# Refining a nanobody against a Spirosoma DUF4844 protein

The target is a DUF4844 domain-containing protein from Spirosoma, possibly one domain of it, and the binder is a nanobody. All structures and binding changes here come from computation, with nothing measured in the lab.

Target sequence: MNKPKLTPEAQLARLTFYRNHEKFPNPDWENRELPVPDEPQREKMNKAVNDFIDFLIVLIERGDTEPEEFKENIQAYVDNWDVLHYDTDEIDFIIDVECAVMRVVGVDCSELAL

Starting nanobody: QVQLQESGGGLVQAGDSLRLSCTTSGSDFSILPSGWFRQAPGEEREFGASIASNGSTNYADSVKGRFTISRDNAKNTVYLQMNSLKAEDTAVYYCAAYVRPDTPGARNKLYWGQGTQVTVSS

The two are predicted to dock like this:
């Protein structure tokens, strides 16, 4: 399912919203029957998603706005993500949020190797 | 089923070198980031070195300049060349690999080896 392409301005606004808001609320952890994260863990996970968001913002500001180009750049980013610093639950949560963020730029996670 | 197996550990003298190997086996997959961690007695496991799928490397400060991570994709093997070993390098060394399954839509998964002991005597 591919959404219509948003304007660059709309993409930036939505990405900025994600960047500035809590991405790992306690209910998401409780619903998976996991301990809620402490503040350092939460900060680390938020940073991982915010780094991804910042990467997308750079692409938009450069004018690289085609979904195929976003997909290729995202795949390269994920392939080089320093994932070994996270445990399995952290990885799953981070990927879930990054998938939601990808929809802003018209990329469906099912088309990526994540 | 994916499995990681470390080898190359042992007892050496301070100043010596060792090369650890980590071979990944299993059915159809691609290996993304791989790395080495270590755990000394009574301590938490700590990051040592990593290599991304594009070959970019990262090292803990305590091992920079002495350890080198590398990969042989044809053998699904990641190496840790450890030079100028010190007593404080004594630990169980674990490899980790982030593995992409061949199945579209399947999530990548992080696997760990069982560990190999490195002991450096003074």

Residues are numbered sequentially along each chain, without an antibody numbering scheme.

In the starting design, the nanobody's Pro33, Phe37 and Phe47 rest on a target loop, at Val83, Leu84 and His85 respectively. CDR2 meets the target's Asp79, Asn80 and Asp82. From CDR3, Tyr98 lies against Val83 and Ile91, Arg100 and Arg107 pair with target aspartates, and Asn108 holds Leu114, the last residue of the target chain.

Each round makes one replacement in the template, the best design so far, and is judged against it.

## 1. Asn108Lys

Predicted affinity decreases with Asn108Lys. The CDR3 asparagine lies against the target's Leu114 and hydrogen-bonds to its backbone. The lysine variant has no reliable pose, so its contacts are unknown, but the longer side chain may be hard to accommodate. Asn108 stays.

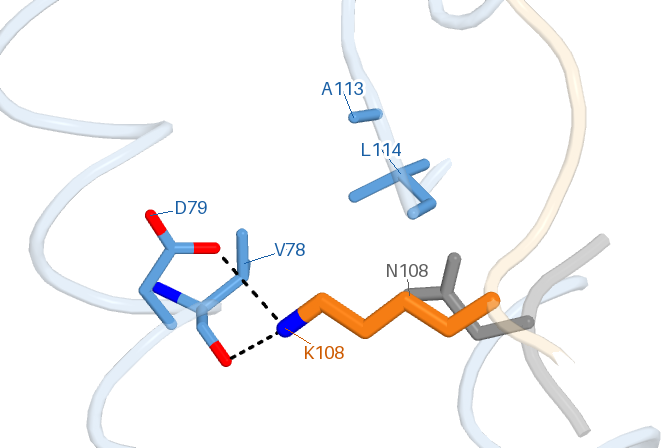
Asn108Lys near the target's Ala113 and Leu114, with the old side chain gray, the new one orange and target residues blue. Each close-up shows one of several predicted models, with close polar atoms joined by dashes; only those that persist from model to model count as bonds in the text.

## 2. Gly35Pro

Gly35Pro is predicted to diminish binding sharply. The CDR1 glycine only grazes the target's Leu84, and the proline variant cannot be placed with confidence. Proline restricts the backbone and removes its amide hydrogen, which could disturb the strand beneath the binding surface. Glycine is kept.

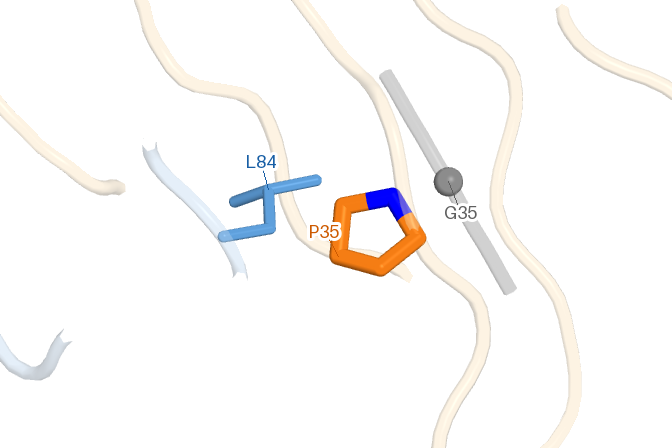
Gly35Pro beside the target's Leu84.

## 3. Pro33Ile

With Pro33Ile, the modelled interaction gets stronger. The contact at this CDR1 position shifts from the target's Val83 to Leu84, and the nanobody's Arg100 gains a hydrogen bond to the backbone of Ala113. A branched hydrocarbon side chain plausibly suits this exposed hydrophobic loop. This design becomes the template.

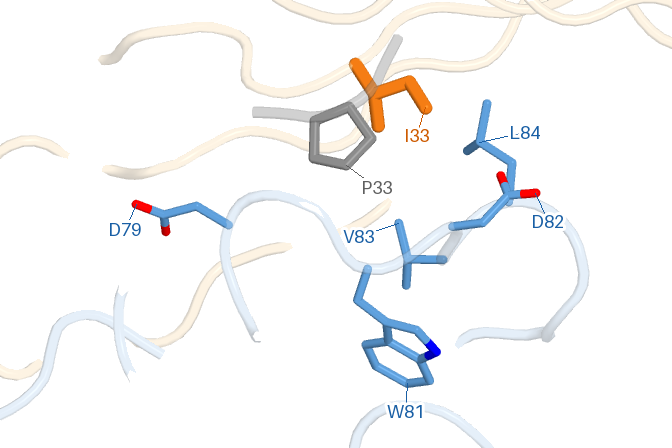
Pro33Ile with the target's Asp82, Val83 and Leu84.

## 4. Tyr98Leu

Predicted affinity falls steeply with Tyr98Leu. The CDR3 tyrosine spans the target's Val83 and Ile91, linking a loop to a helix, whereas leucine yields no dependable pose. Hydrophobicity alone seems insufficient here, and the ring's reach and flat face may be needed. Tyr98 remains.

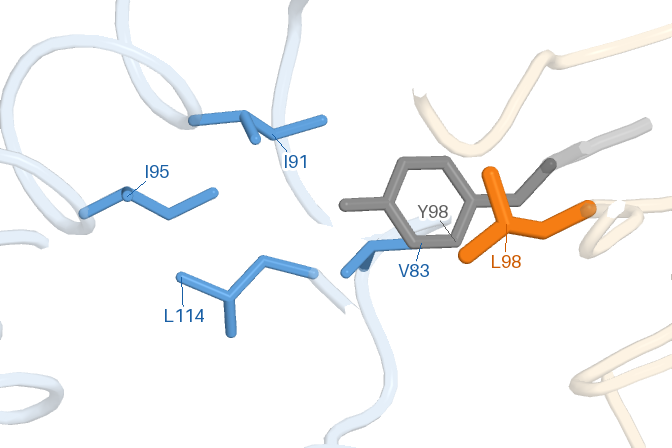
Tyr98Leu among the target's Val83, Ile91, Ile95 and Leu114.

## 5. Arg100Ser

Arg100Ser is inferior by the score. The CDR3 arginine forms a salt bridge with the target's Asp79, lies against Ala113 and hydrogen-bonds to that residue's backbone. Short, neutral serine merely brushes Ala113. Losing both reach and charge probably explains the decline, and arginine is retained.

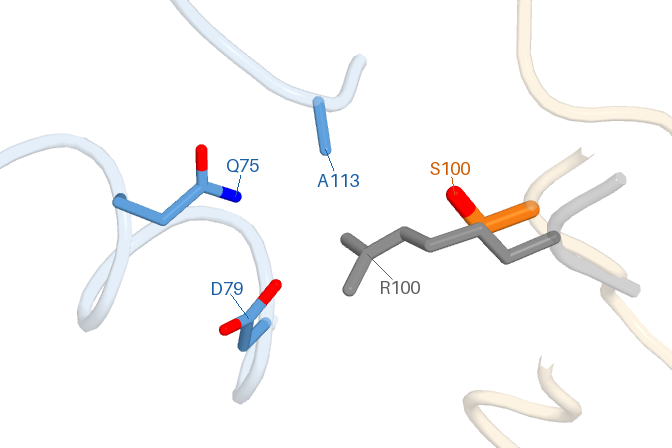
Arg100Ser near the target's Gln75, Asp79 and Ala113.

## 6. Asn108Ser

Predicted affinity rises with Asn108Ser. Serine preserves both hydrogen bonds to the backbone of the target's Leu114 while giving up asparagine's packing against it. Since no contact is added, the benefit may come from a smaller side chain fitting more easily beside the chain end. Ser108 joins Ile33 in the template.

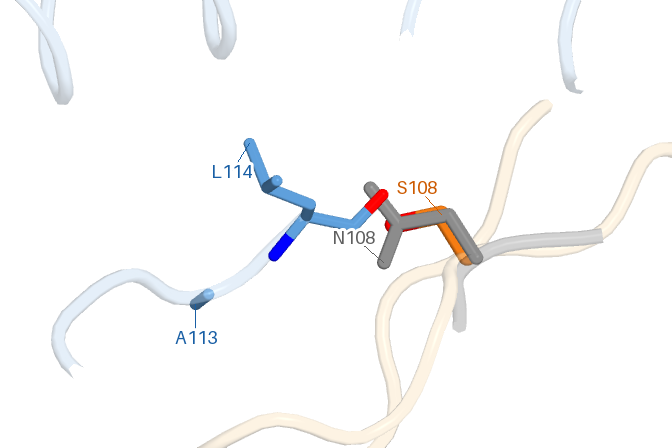
Asn108Ser beside the target's Ala113 and Leu114.

## 7. Leu110Phe

The modelled interaction becomes much weaker with Leu110Phe. The CDR3 leucine lightly touches the target's Leu84, Tyr86, Thr88 and Ile91, while phenylalanine presses against Val83, Leu84 and Ile91. Closer contact does not help here, perhaps because the rigid ring fits the space poorly. Leucine stays.

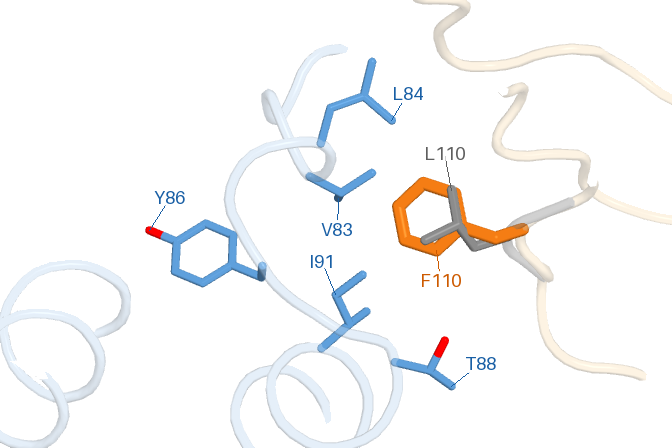
Leu110Phe among the target's Val83, Leu84, Tyr86, Thr88 and Ile91.

## 8. Leu110His

Leu110His also brings a large decrease in predicted affinity. In place of leucine's light contacts, histidine rests on the target's Leu84 and Ile91 and hydrogen-bonds to the backbone of Val83 and Tyr86. These bonds may not repay the cost of fitting a polar ring among hydrophobic side chains. The template is unchanged.

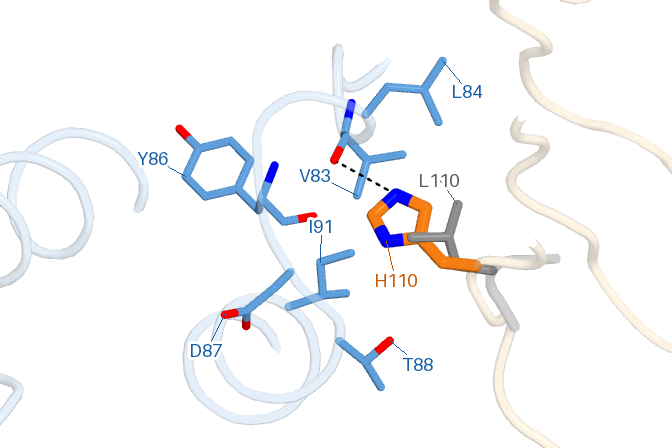
Leu110His with the target's Val83, Leu84, Tyr86 and Ile91.

## 9. Arg107Trp

Arg107Trp is far inferior by the score. In this template, the CDR3 arginine pairs with the target's Asp96 and leans on Leu114. Tryptophan trades both for contact with Ile95. Beside an acidic helix, added hydrophobic bulk appears to be a poor substitute for positive charge. Arg107 is kept.

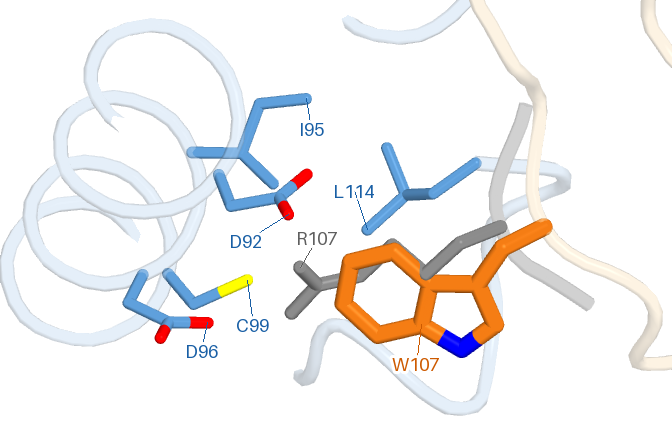
Arg107Trp near the target's Asp92, Ile95, Asp96 and Leu114.

## 10. Ser108Gly

Predicted affinity is essentially unchanged by Ser108Gly. Glycine loses serine's hydrogen bonds and only skims the target's Leu114, but the nanobody's Tyr98 now bonds to that residue's backbone and Arg100 rests against it. Elsewhere, Asn58 loses its bond to the target's Asp82. These shifts may roughly cancel, and serine remains in the template.

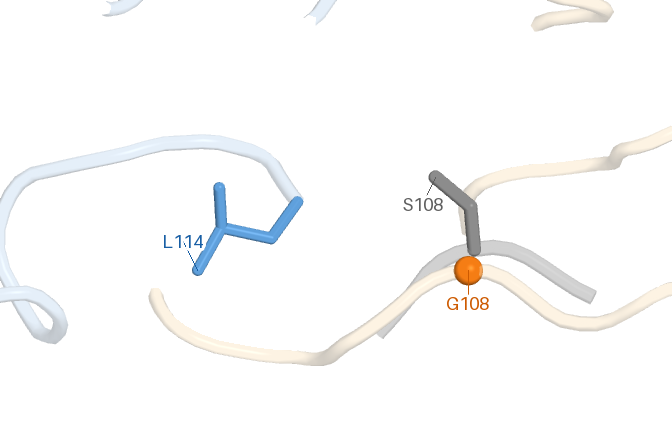
Ser108Gly beside the target's Leu114.

## 11. Ser53Leu

Ser53Leu is predicted to boost binding. By this stage the CDR2 serine makes only glancing contact with the target's Asp79 and Asn80, whereas leucine settles against Asp79. Even a charged residue offers carbon atoms to pack against, and leucine probably covers that surface better. The replacement is carried forward.

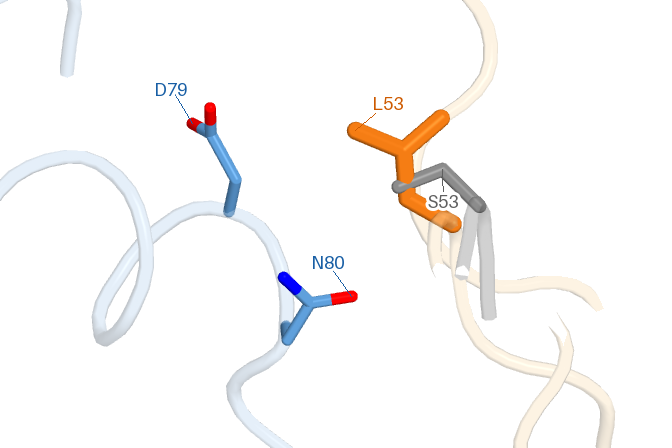
Ser53Leu next to the target's Asp79 and Asn80.

## 12. Asp28Thr

Asp28Thr leaves the modelled interaction about as strong as before. Neither residue at this CDR1 position makes lasting contact with the target. Removing a negative charge might seem useful against an acidic partner, but this one is probably too distant to matter. Asp28 stays.

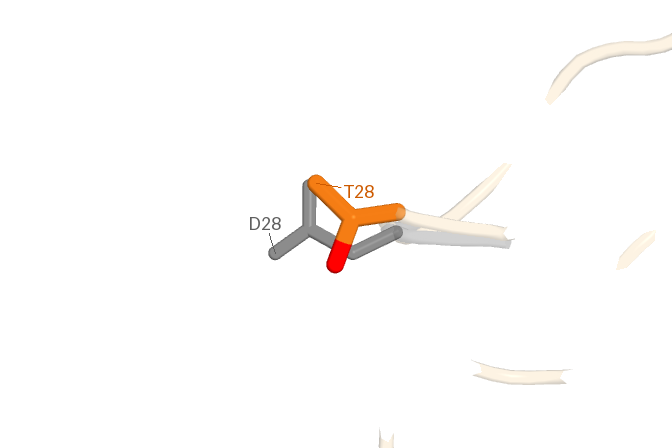
Asp28Thr, with no target residue close enough to be drawn.

## 13. Leu110Asn

Predicted affinity falls markedly with Leu110Asn. Leucine, which now sits against the target's Ile91, gives way to an amide that hydrogen-bonds to the backbone of Tyr86. New contacts from the nanobody's Leu32, Ser50 and Ala52 do not compensate. Together with the phenylalanine and histidine results, this suggests that the site needs both leucine's shape and its nonpolar character. Leu110 is retained.

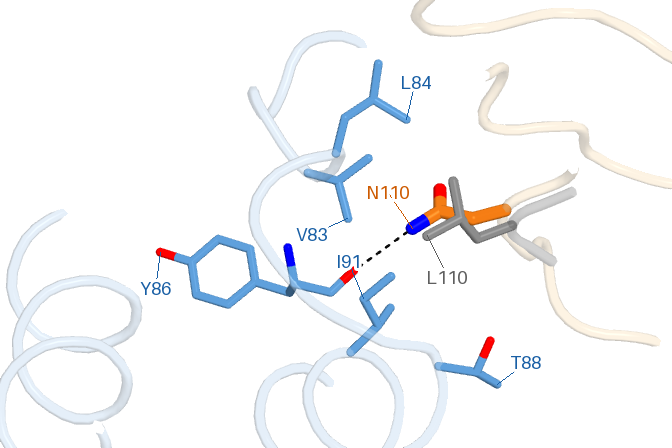
Leu110Asn among the target's Val83, Leu84, Tyr86, Thr88 and Ile91.

## 14. Ser108Gln

Ser108Gln makes the modelled interaction far weaker. Glutamine keeps the bond between the two backbones at the target's Leu114, loses serine's other bond there, and adds packing. It also bonds to the backbone of Ala113, while the nanobody's Arg100 loses its own bond to that residue and Leu32 gains contact with Asp79. As with lysine, length may be the problem, here possibly through competition with Arg100. Serine stays.

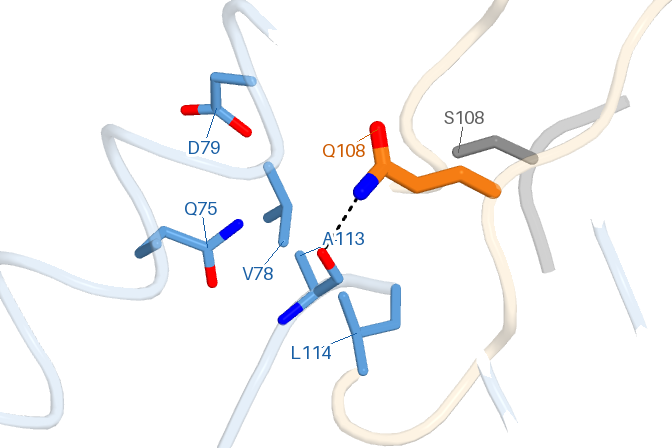
Ser108Gln near the target's Asp79, Ala113 and Leu114.

## 15. Leu32Tyr

Leu32Tyr is predicted to diminish binding greatly. The CDR1 leucine scarcely reaches the target's Asp79, while tyrosine lies against Val78 and Asp79 and hydrogen-bonds to the Val78 backbone. Meanwhile, the nanobody's Leu110 loses its packing on Ile91. The larger ring may shift the binder away from a better fit, and it is not adopted.

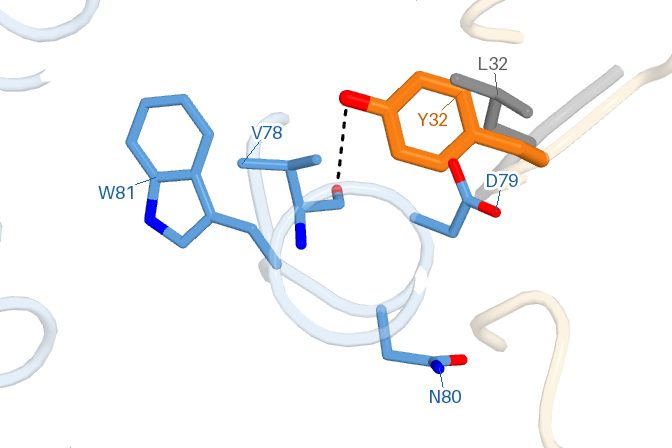
Leu32Tyr beside the target's Val78, Asp79, Asn80 and Trp81.

## 16. Ser50Tyr

Predicted affinity decreases with Ser50Tyr. The CDR2 serine sits at the fringe of the target's Asp82 and Leu84. Tyrosine rests on Asp82, and the nanobody's Arg107 gains a hydrogen bond to the backbone of Asp92. These added contacts do not explain the decline. Ser50 is kept.

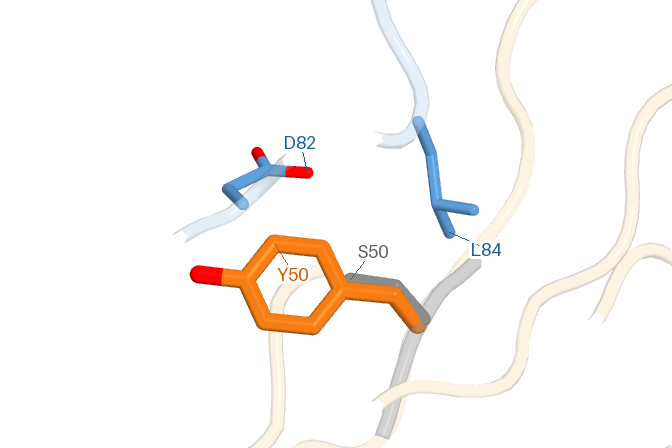
Ser50Tyr with the target's Asp82 and Leu84.

## The final design

The best design carries Pro33Ile + Ser53Leu + Asn108Ser. Its predicted affinity is far higher than that of the starting nanobody, and its interface is modelled with confidence.

Final nanobody: QVQLQESGGGLVQAGDSLRLSCTTSGSDFSILISGWFRQAPGEEREFGASIALNGSTNYADSVKGRFTISRDNAKNTVYLQMNSLKAEDTAVYYCAAYVRPDTPGARSKLYWGQGTQVTVSS

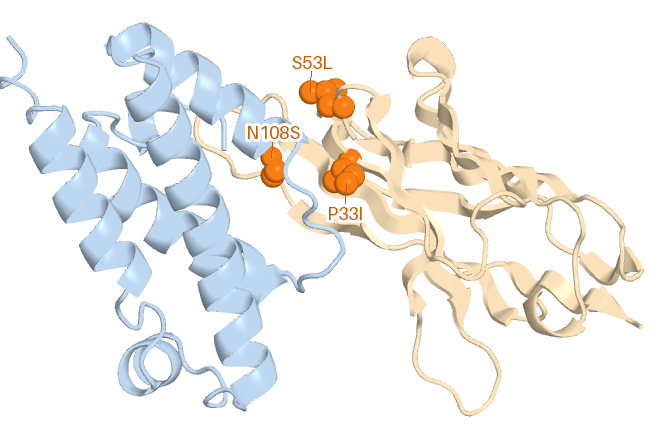
The whole final complex, with the target pale blue, the nanobody pale orange and the side chains that differ from the start as orange spheres.

## What this target wants from a binder

The predictions favor well-fitted nonpolar side chains over the target's Val83, Leu84, His85 and Ile91. On the nanobody, that means isoleucine at 33, an aromatic ring at 98 and leucine at 110. The framework's Phe37 and Phe47 also cover this patch, though neither was varied.

Around it, the predictions favor long, positively charged side chains, with Arg100 facing the target's Asp79 and Arg107 facing Asp96. In CDR2, Leu53 adds packing on Asp79, and the untested Asn54 holds Asn80. Beside the target's terminal Leu114, position 108 does best when small, with serine and glycine about equal.

The changes to avoid, by these predictions, are long side chains at 108, aromatic or polar substitutes at 110, tyrosine at 32 or 50, proline at 35, and loss of Tyr98 or either arginine. Several of these add contacts yet lower predicted affinity, so each new contact needs to be judged by how the whole interface fits around it.